Engineer: What surface does this antibody Fv cover on its target, a Chloroflexota methylmalonyl-CoA epimerase?

Target: MFRRLDHVGIVVHDLEASIQTYCQQLGFTLLSRVSIPEQLVEAAFLDGGNSTIELIAPTDTTSGTARFLANRGEGTHHVCYEVDDIEAALKTLQERGLRLIDETPRRGVHGLVAFVHPKAAHGVMIELLQKDSHAH

Starting Fv: VH: QVQLVQSGAEVKKPGASVKVSCKASGYTFTSHFAHWVRQAPGQGLEWMGRIVPYNGETKYAPRLQDRVTMTRDTSTSTVYMELSSLRSEDTAVYYCARNLQDPSSYWGQGTTVTVSS VL: DVVMTQSPLSLPVTLGQPASISCKSSQSLIDEDGADYLNWFQQRPGQSPRRLIYEADSRVSGVPDRFSGSGSGTDFTLKISRVEAEDVGVYYCMQSYPEPWTFGQGTRLEIK

Modelled complex:
Amino acid sequence: MFRRLDHVGIVVHDLEASIQTYCQQLGFTLLSRVSIPEQLVEAAFLDGGNSTIELIAPTDTTSGTARFLANRGEGTHHVCYEVDDIEAALKTLQERGLRLIDETPRRGVHGLVAFVHPKAAHGVMIELLQKDSHAH
Amino acid sequence: QVQLVQSGAEVKKPGASVKVSCKASGYTFTSHFAHWVRQAPGQGLEWMGRIVPYNGETKYAPRLQDRVTMTRDTSTSTVYMELSSLRSEDTAVYYCARNLQDPSSYWGQGTTVTVSS
Amino acid sequence: DVVMTQSPLSLPVTLGQPASISCKSSQSLIDEDGADYLNWFQQRPGQSPRRLIYEADSRVSGVPDRFSGSGSGTDFTLKISRVEAEDVGVYYCMQSYPEPWTFGQGTRLEIK
């Protein structure tokens, strides 16, 4: 069902300051930056070796990311695993009785996505990603 | 060890202002929001607002928005709450608090502000 | 503002017996990421409040496992499985979804 760890999402207050910490001080390589206005965030993708680090900062105080910061501070938000067939994976997880945020996939930037509720996984939000056929 | 140490008790007259300080230690000051909560005698808790120490951004409870100002000094790891045009109903214990990341909630010891004529 | 309503407001309990406190919000506290932004605080006599539960049912590290939270959306419960003498105090629920953040009225727990 799960193929590989695609990325770890980390929520931060200030994207530019976090890029400096991760790239200039820790030594990660910045791959890209993107604005996601429909989610009211900016994101930076860093080369994590066999996986990607996603830094996420809110662009608006009403975003879900801003609420996460207000309630939990900066830190790990989710882990994302690639799957071959997200609808089959969701059906299997539902049959096993796991609590889901999404019972059906929704459109993400790089493919179909769905989220497992963090309370199903000891406080860790798990994102499922089925990549588009043209994605890497 | 995480600590939030607040300034001492204050007695004020109606119409005056009060400024309460909260000095943080034992953690990265700029990585967590700071909140102010007050408690009138014999009453419950009221959220007053919060400040983001990294950039100084604030959000206040609408009921207090015209009278409250929150600031911070990153060089001393200190947040401040100033309440102006004091009234007798502002008599309360004022707490600063840090958002938890892990493992527990951290609150200052409280600052009693008494407003009496 | 979101109104938080606790019941009961006064809760006398015999040592070693369970206690249960209800909290209801005037709107749903579930965010799009699945979090229920509902917190429980304990204030012992003469002390600052401390958070016991975050996100409806997640226990803060160091809080005894006799404390548990449950519920979702608008209806929430704090339970103490076996009340101890140190549990005397006032318990508050608080929503941390929309600002301004708001507290319930408080529930005073006392030993009979």

Analyst: It covers a helix running through R67, A70, N71 and R72, the loop after it, and nearby patches around H13, I101 and H117. Numbering is sequential along each chain. Binder residues carry VH or VL, and unprefixed residues are the target's. All structures and outcomes here are computed, not measured.

Engineer: Does VH H32→N + VH Y54→H leave the starting affinity intact?

Analyst: Predicted affinity actually increases, and this variant becomes the parent, the design we build on. In CDR-H2, the tyrosine rests against D14, while the smaller histidine lies against H13. VH position 32, in CDR-H1, has no stable contact before or after. The histidine may fit better, but neither mutation is tested alone.

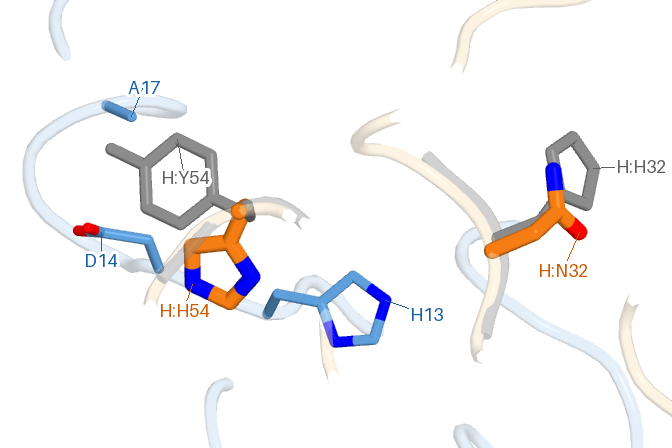
VH Y54→H + VH H32→N near H13, D14 and A17, with old side chains gray, new ones orange and target residues blue. Throughout, dashed lines are the polar contacts of just the one model drawn; only those that persist from model to model count as bonds in the text.

Engineer: VL G34→K: keep or toss, binding-wise?

Analyst: Keep; modelled binding improves, so it joins the parent. This CDR-L1 position retains its backbone hydrogen bond to H117, and the lysine now lies along I101 and hydrogen-bonds to its backbone. That reach, which glycine lacks, probably helps. VL E32 also gains a salt bridge to R67, and VH H54 a hydrogen bond to D14.

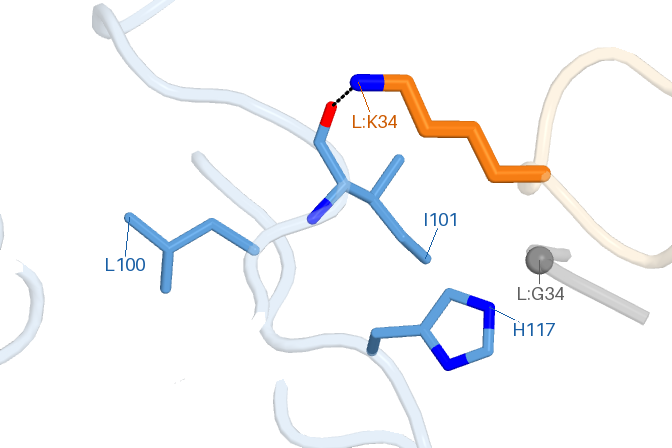
VL G34→K beside target L100, I101 and H117.

Engineer: Where does VH F33→W stand relative to the parent?

Analyst: Behind it in predicted binding, so the parent stays. Both rings at this CDR-H1 position sit against H13 and A70, and tryptophan adds a hydrogen bond to H13. The contacts don't explain the decline.

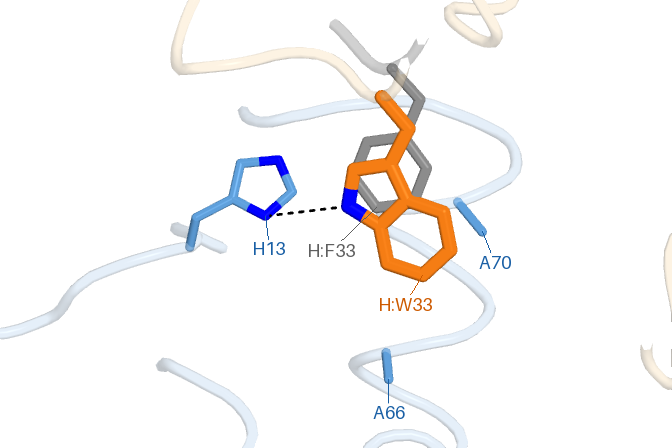
VH F33→W with target H13, A66 and A70.

Engineer: Would VL W101→Y be considered an affinity-maturing change?

Analyst: No, it sharply erodes predicted affinity. The CDR-L3 tryptophan covers A70, and with tyrosine the Fv has no reliable placement on the target. Alanine's tiny side chain may leave a flat spot on the helix that needs the broader ring.

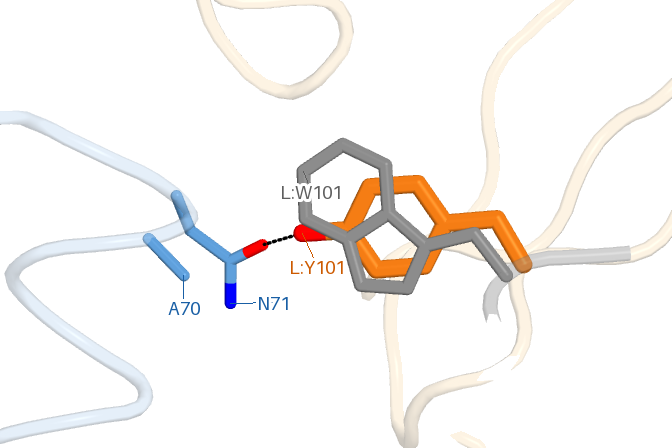
VL W101→Y by target A70 and N71.

Engineer: What is the expected affinity change for VL D31→S + VL D33→N + VL S96→P?

Analyst: A large decrease, with no trustworthy bound structure. In the parent, VL D31 forms a salt bridge with R67, VL D33 grazes the patch around M125, and VL S96 hydrogen-bonds to N71. Removing two CDR-L1 charges could hurt, as could putting proline in CDR-L3, but their effects can't be separated.

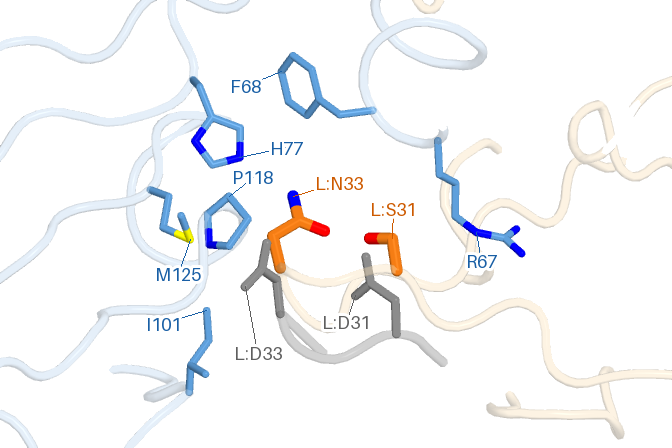
VL D33→N + VL D31→S among target residues including R67, H77 and M125.

Engineer: Is binding enhanced by VH F33→W + VH A34→M + VL A35→I?

Analyst: No, it is predicted to be essentially unaltered, and the parent stands. The tryptophan adds L69 to the phenylalanine's contacts with H13 and A70. VH position 34 has no lasting contact either way. In CDR-L1, isoleucine brushes H117, P118 and M125, where alanine makes no consistent contact.

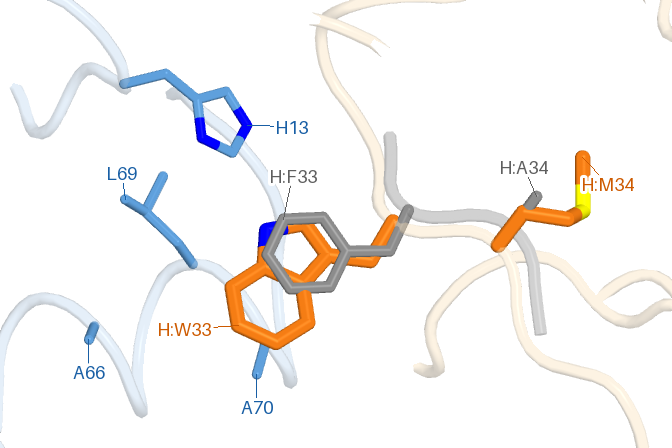
VH F33→W + VH A34→M near target H13, L69 and A70.

Engineer: Does VH F33→W + VH P103→G + VL A35→I leave affinity intact?

Analyst: Computed affinity actually rises, and all three enter the parent. Tryptophan hydrogen-bonds to H13 and extends to L69, isoleucine again skims the H117 patch, and glycine gives up proline's faint contact with R72. Glycine may let CDR-H3 settle differently. Since tryptophan alone does worse, its value seems to depend on context, and the credit belongs to the combination.

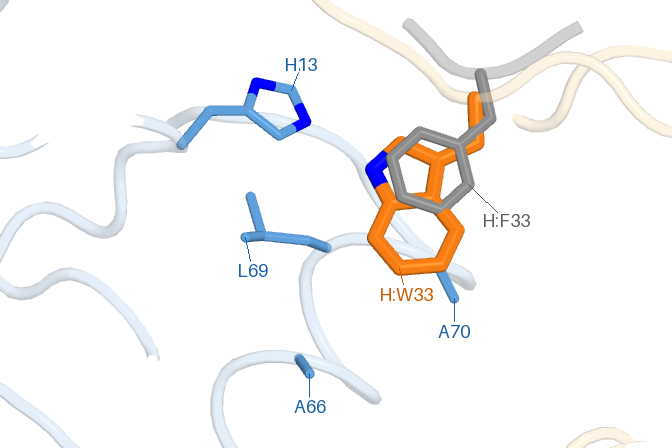
VH F33→W amid target H13, A66, L69 and A70.

Engineer: VL S96→Y: keep or toss?

Analyst: Toss; predicted binding worsens greatly. Serine hydrogen-bonds to N71 through both backbone and side chain, whereas tyrosine merely leans on it. VH Q101 also loses hydrogen bonds to R72 and G73, suggesting that the bulky ring disturbs the neighboring fit.

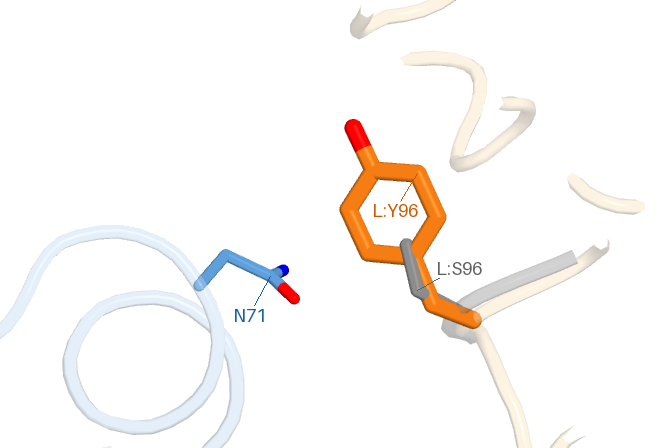
VL S96→Y next to target N71.

Engineer: Where does VH L100→G stand against the parent?

Analyst: About level in predicted binding, so leucine stays. Either residue at this CDR-H3 position only grazes N71 and R72, so the side chain probably contributes little. VH N99 gains a hydrogen bond to A70, while VH Q101 loses some contact with R72.

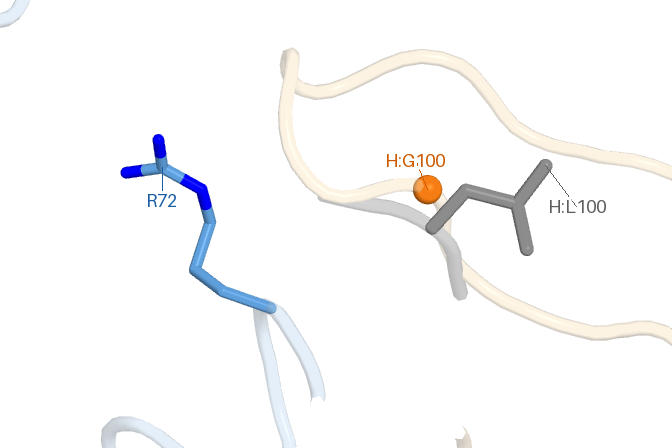
VH L100→G beside target R72.

Engineer: Would VL Y37→D count as affinity-maturing?

Analyst: No, modelled affinity erodes badly. The CDR-L1 tyrosine lies against R67 and N71, while aspartate scarcely reaches R67. An acid near arginine sounds attractive, but this spot appears to need a ring's reach and surface.

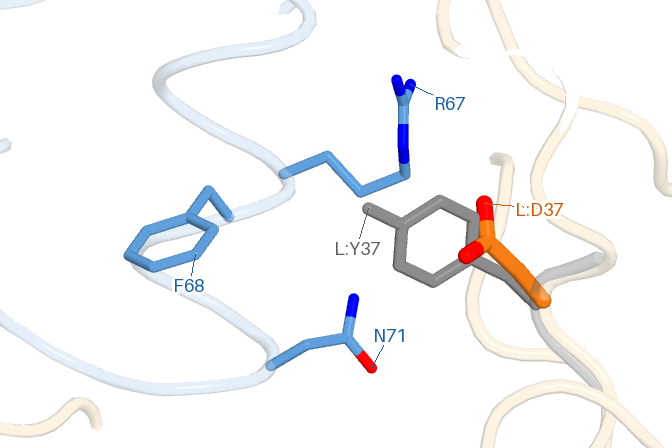
VL Y37→D with target R67, F68 and N71.

Engineer: What affinity change is expected for VH N99→D + VL E55→R?

Analyst: A steep predicted decrease, leaving the bound arrangement uncertain. In the parent, VH N99 lightly touches the helix, and VL E55 in CDR-L2 forms a salt bridge with R72. Arginine there would plausibly repel R72, though the new CDR-H3 acid may also cost something.

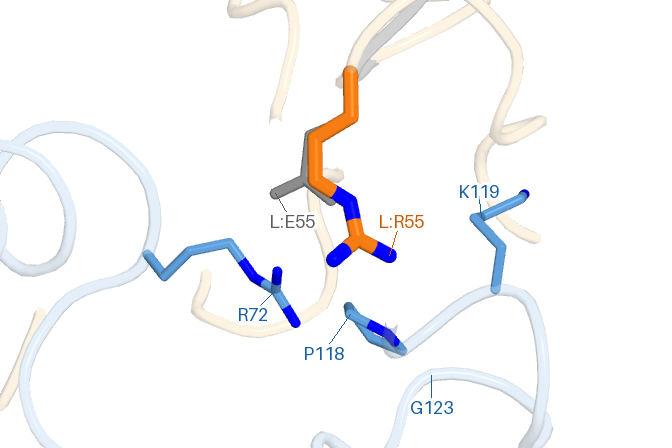
VL E55→R laid onto the parent's pose, near target R72, P118 and K119.

Engineer: Is binding enhanced by VL D31→R + VL I35→L + VL E55→N?

Analyst: No, it is predicted to be greatly diminished. Leucine sits more fully against H117 and P118 than isoleucine does, but the replaced acids lose their salt bridges to R67 and R72, and VL E32 lets go of R67 too. The lost charge pairing likely outweighs the added packing.

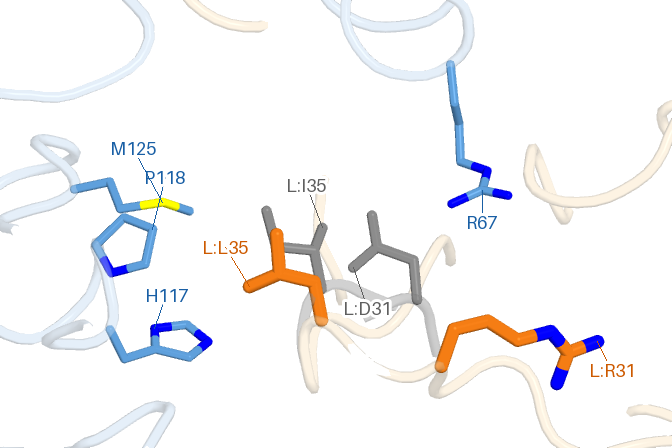
VL I35→L + VL D31→R near target R67, H117, P118 and M125.

Engineer: Does VL Y37→W leave affinity intact?

Analyst: Yes, predicted affinity is intact, though the parent keeps tyrosine. Tryptophan covers R67 and N71 just as tyrosine does. Alongside the aspartate result, this suggests that an aromatic face matters more than which ring supplies it.

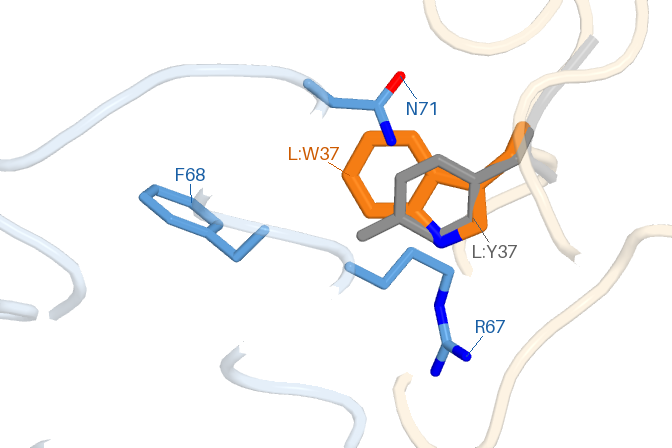
VL Y37→W by target R67, F68 and N71.

Engineer: VH Q101→E + VL W101→Q: keep or toss?

Analyst: Toss; computed binding is far worse, and no dependable pose emerges. The parent's CDR-H3 glutamine hydrogen-bonds to the backbone of G73 and E74, and glutamate lacks its side-chain donor. The other mutation removes the ring covering A70 and N71. Either loss could be responsible.

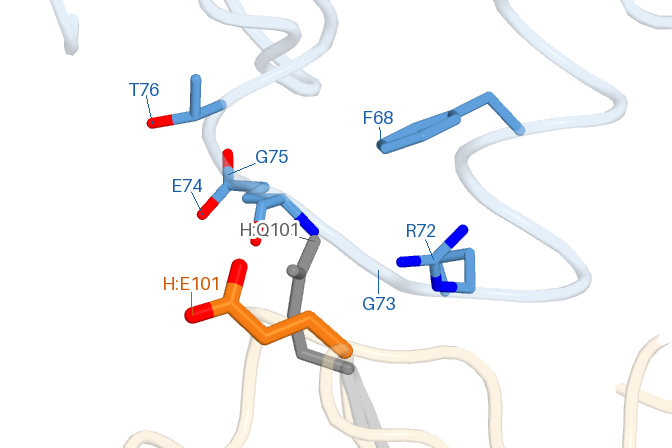
VH Q101→E among target residues including R72, G73, E74 and G75.

Engineer: Where does VH N99→Y + VL Y54→E + VL W101→M stand relative to the parent?

Analyst: Far behind in predicted binding. VH position 99 still only skims the helix, and the framework glutamate turns a glancing contact with R72 into a salt bridge. Methionine, however, loses tryptophan's hold on A70 and N71. That loss is a plausible cause, given the other VL W101 variants, but it isn't isolated here.

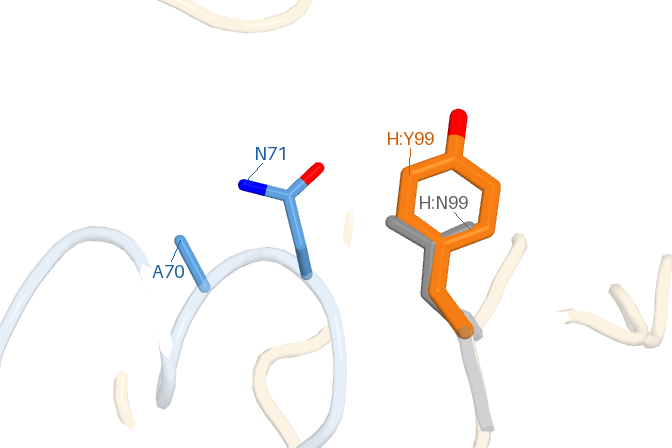
VH N99→Y beside target A70 and N71.

Engineer: Which design comes out best overall?

Analyst: The one carrying VH H32→N + VH F33→W + VH Y54→H + VH P103→G + VL G34→K + VL A35→I. It is predicted to bind far better than the start, with a confidently modelled interface.

Its sequence: VH: QVQLVQSGAEVKKPGASVKVSCKASGYTFTSNWAHWVRQAPGQGLEWMGRIVPHNGETKYAPRLQDRVTMTRDTSTSTVYMELSSLRSEDTAVYYCARNLQDGSSYWGQGTTVTVSS VL: DVVMTQSPLSLPVTLGQPASISCKSSQSLIDEDKIDYLNWFQQRPGQSPRRLIYEADSRVSGVPDRFSGSGSGTDFTLKISRVEAEDVGVYYCMQSYPEPWTFGQGTRLEIK

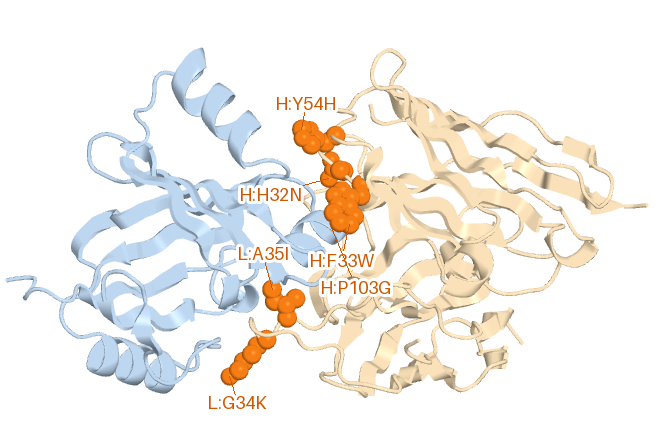
The whole final complex, with the target pale blue, the binder pale orange and side chains that differ from the start as orange spheres.

Engineer: What does this target want from a binder?

Analyst: The predictions favor acids facing the helix's arginines, with VL D31 and VL E32 at R67 and VL E55 at R72. Along that helix, they favor tryptophan at VL 101, tyrosine or tryptophan at VL 37, and a small hydrogen-bonding serine at VL 96. Exposed target backbone suits long side chains that donate hydrogen bonds, as VH Q101 and VL K34 do. Near H13, VH H54 and VH W33 are favored as parts of combinations, while VH 100 tolerates losing its side chain.

They argue against bulk at VL 96, trading the rings at VL 37 or VL 101 for smaller side chains, and combinations that neutralize or reverse the acids. An added contact alone is no assurance of better predicted binding.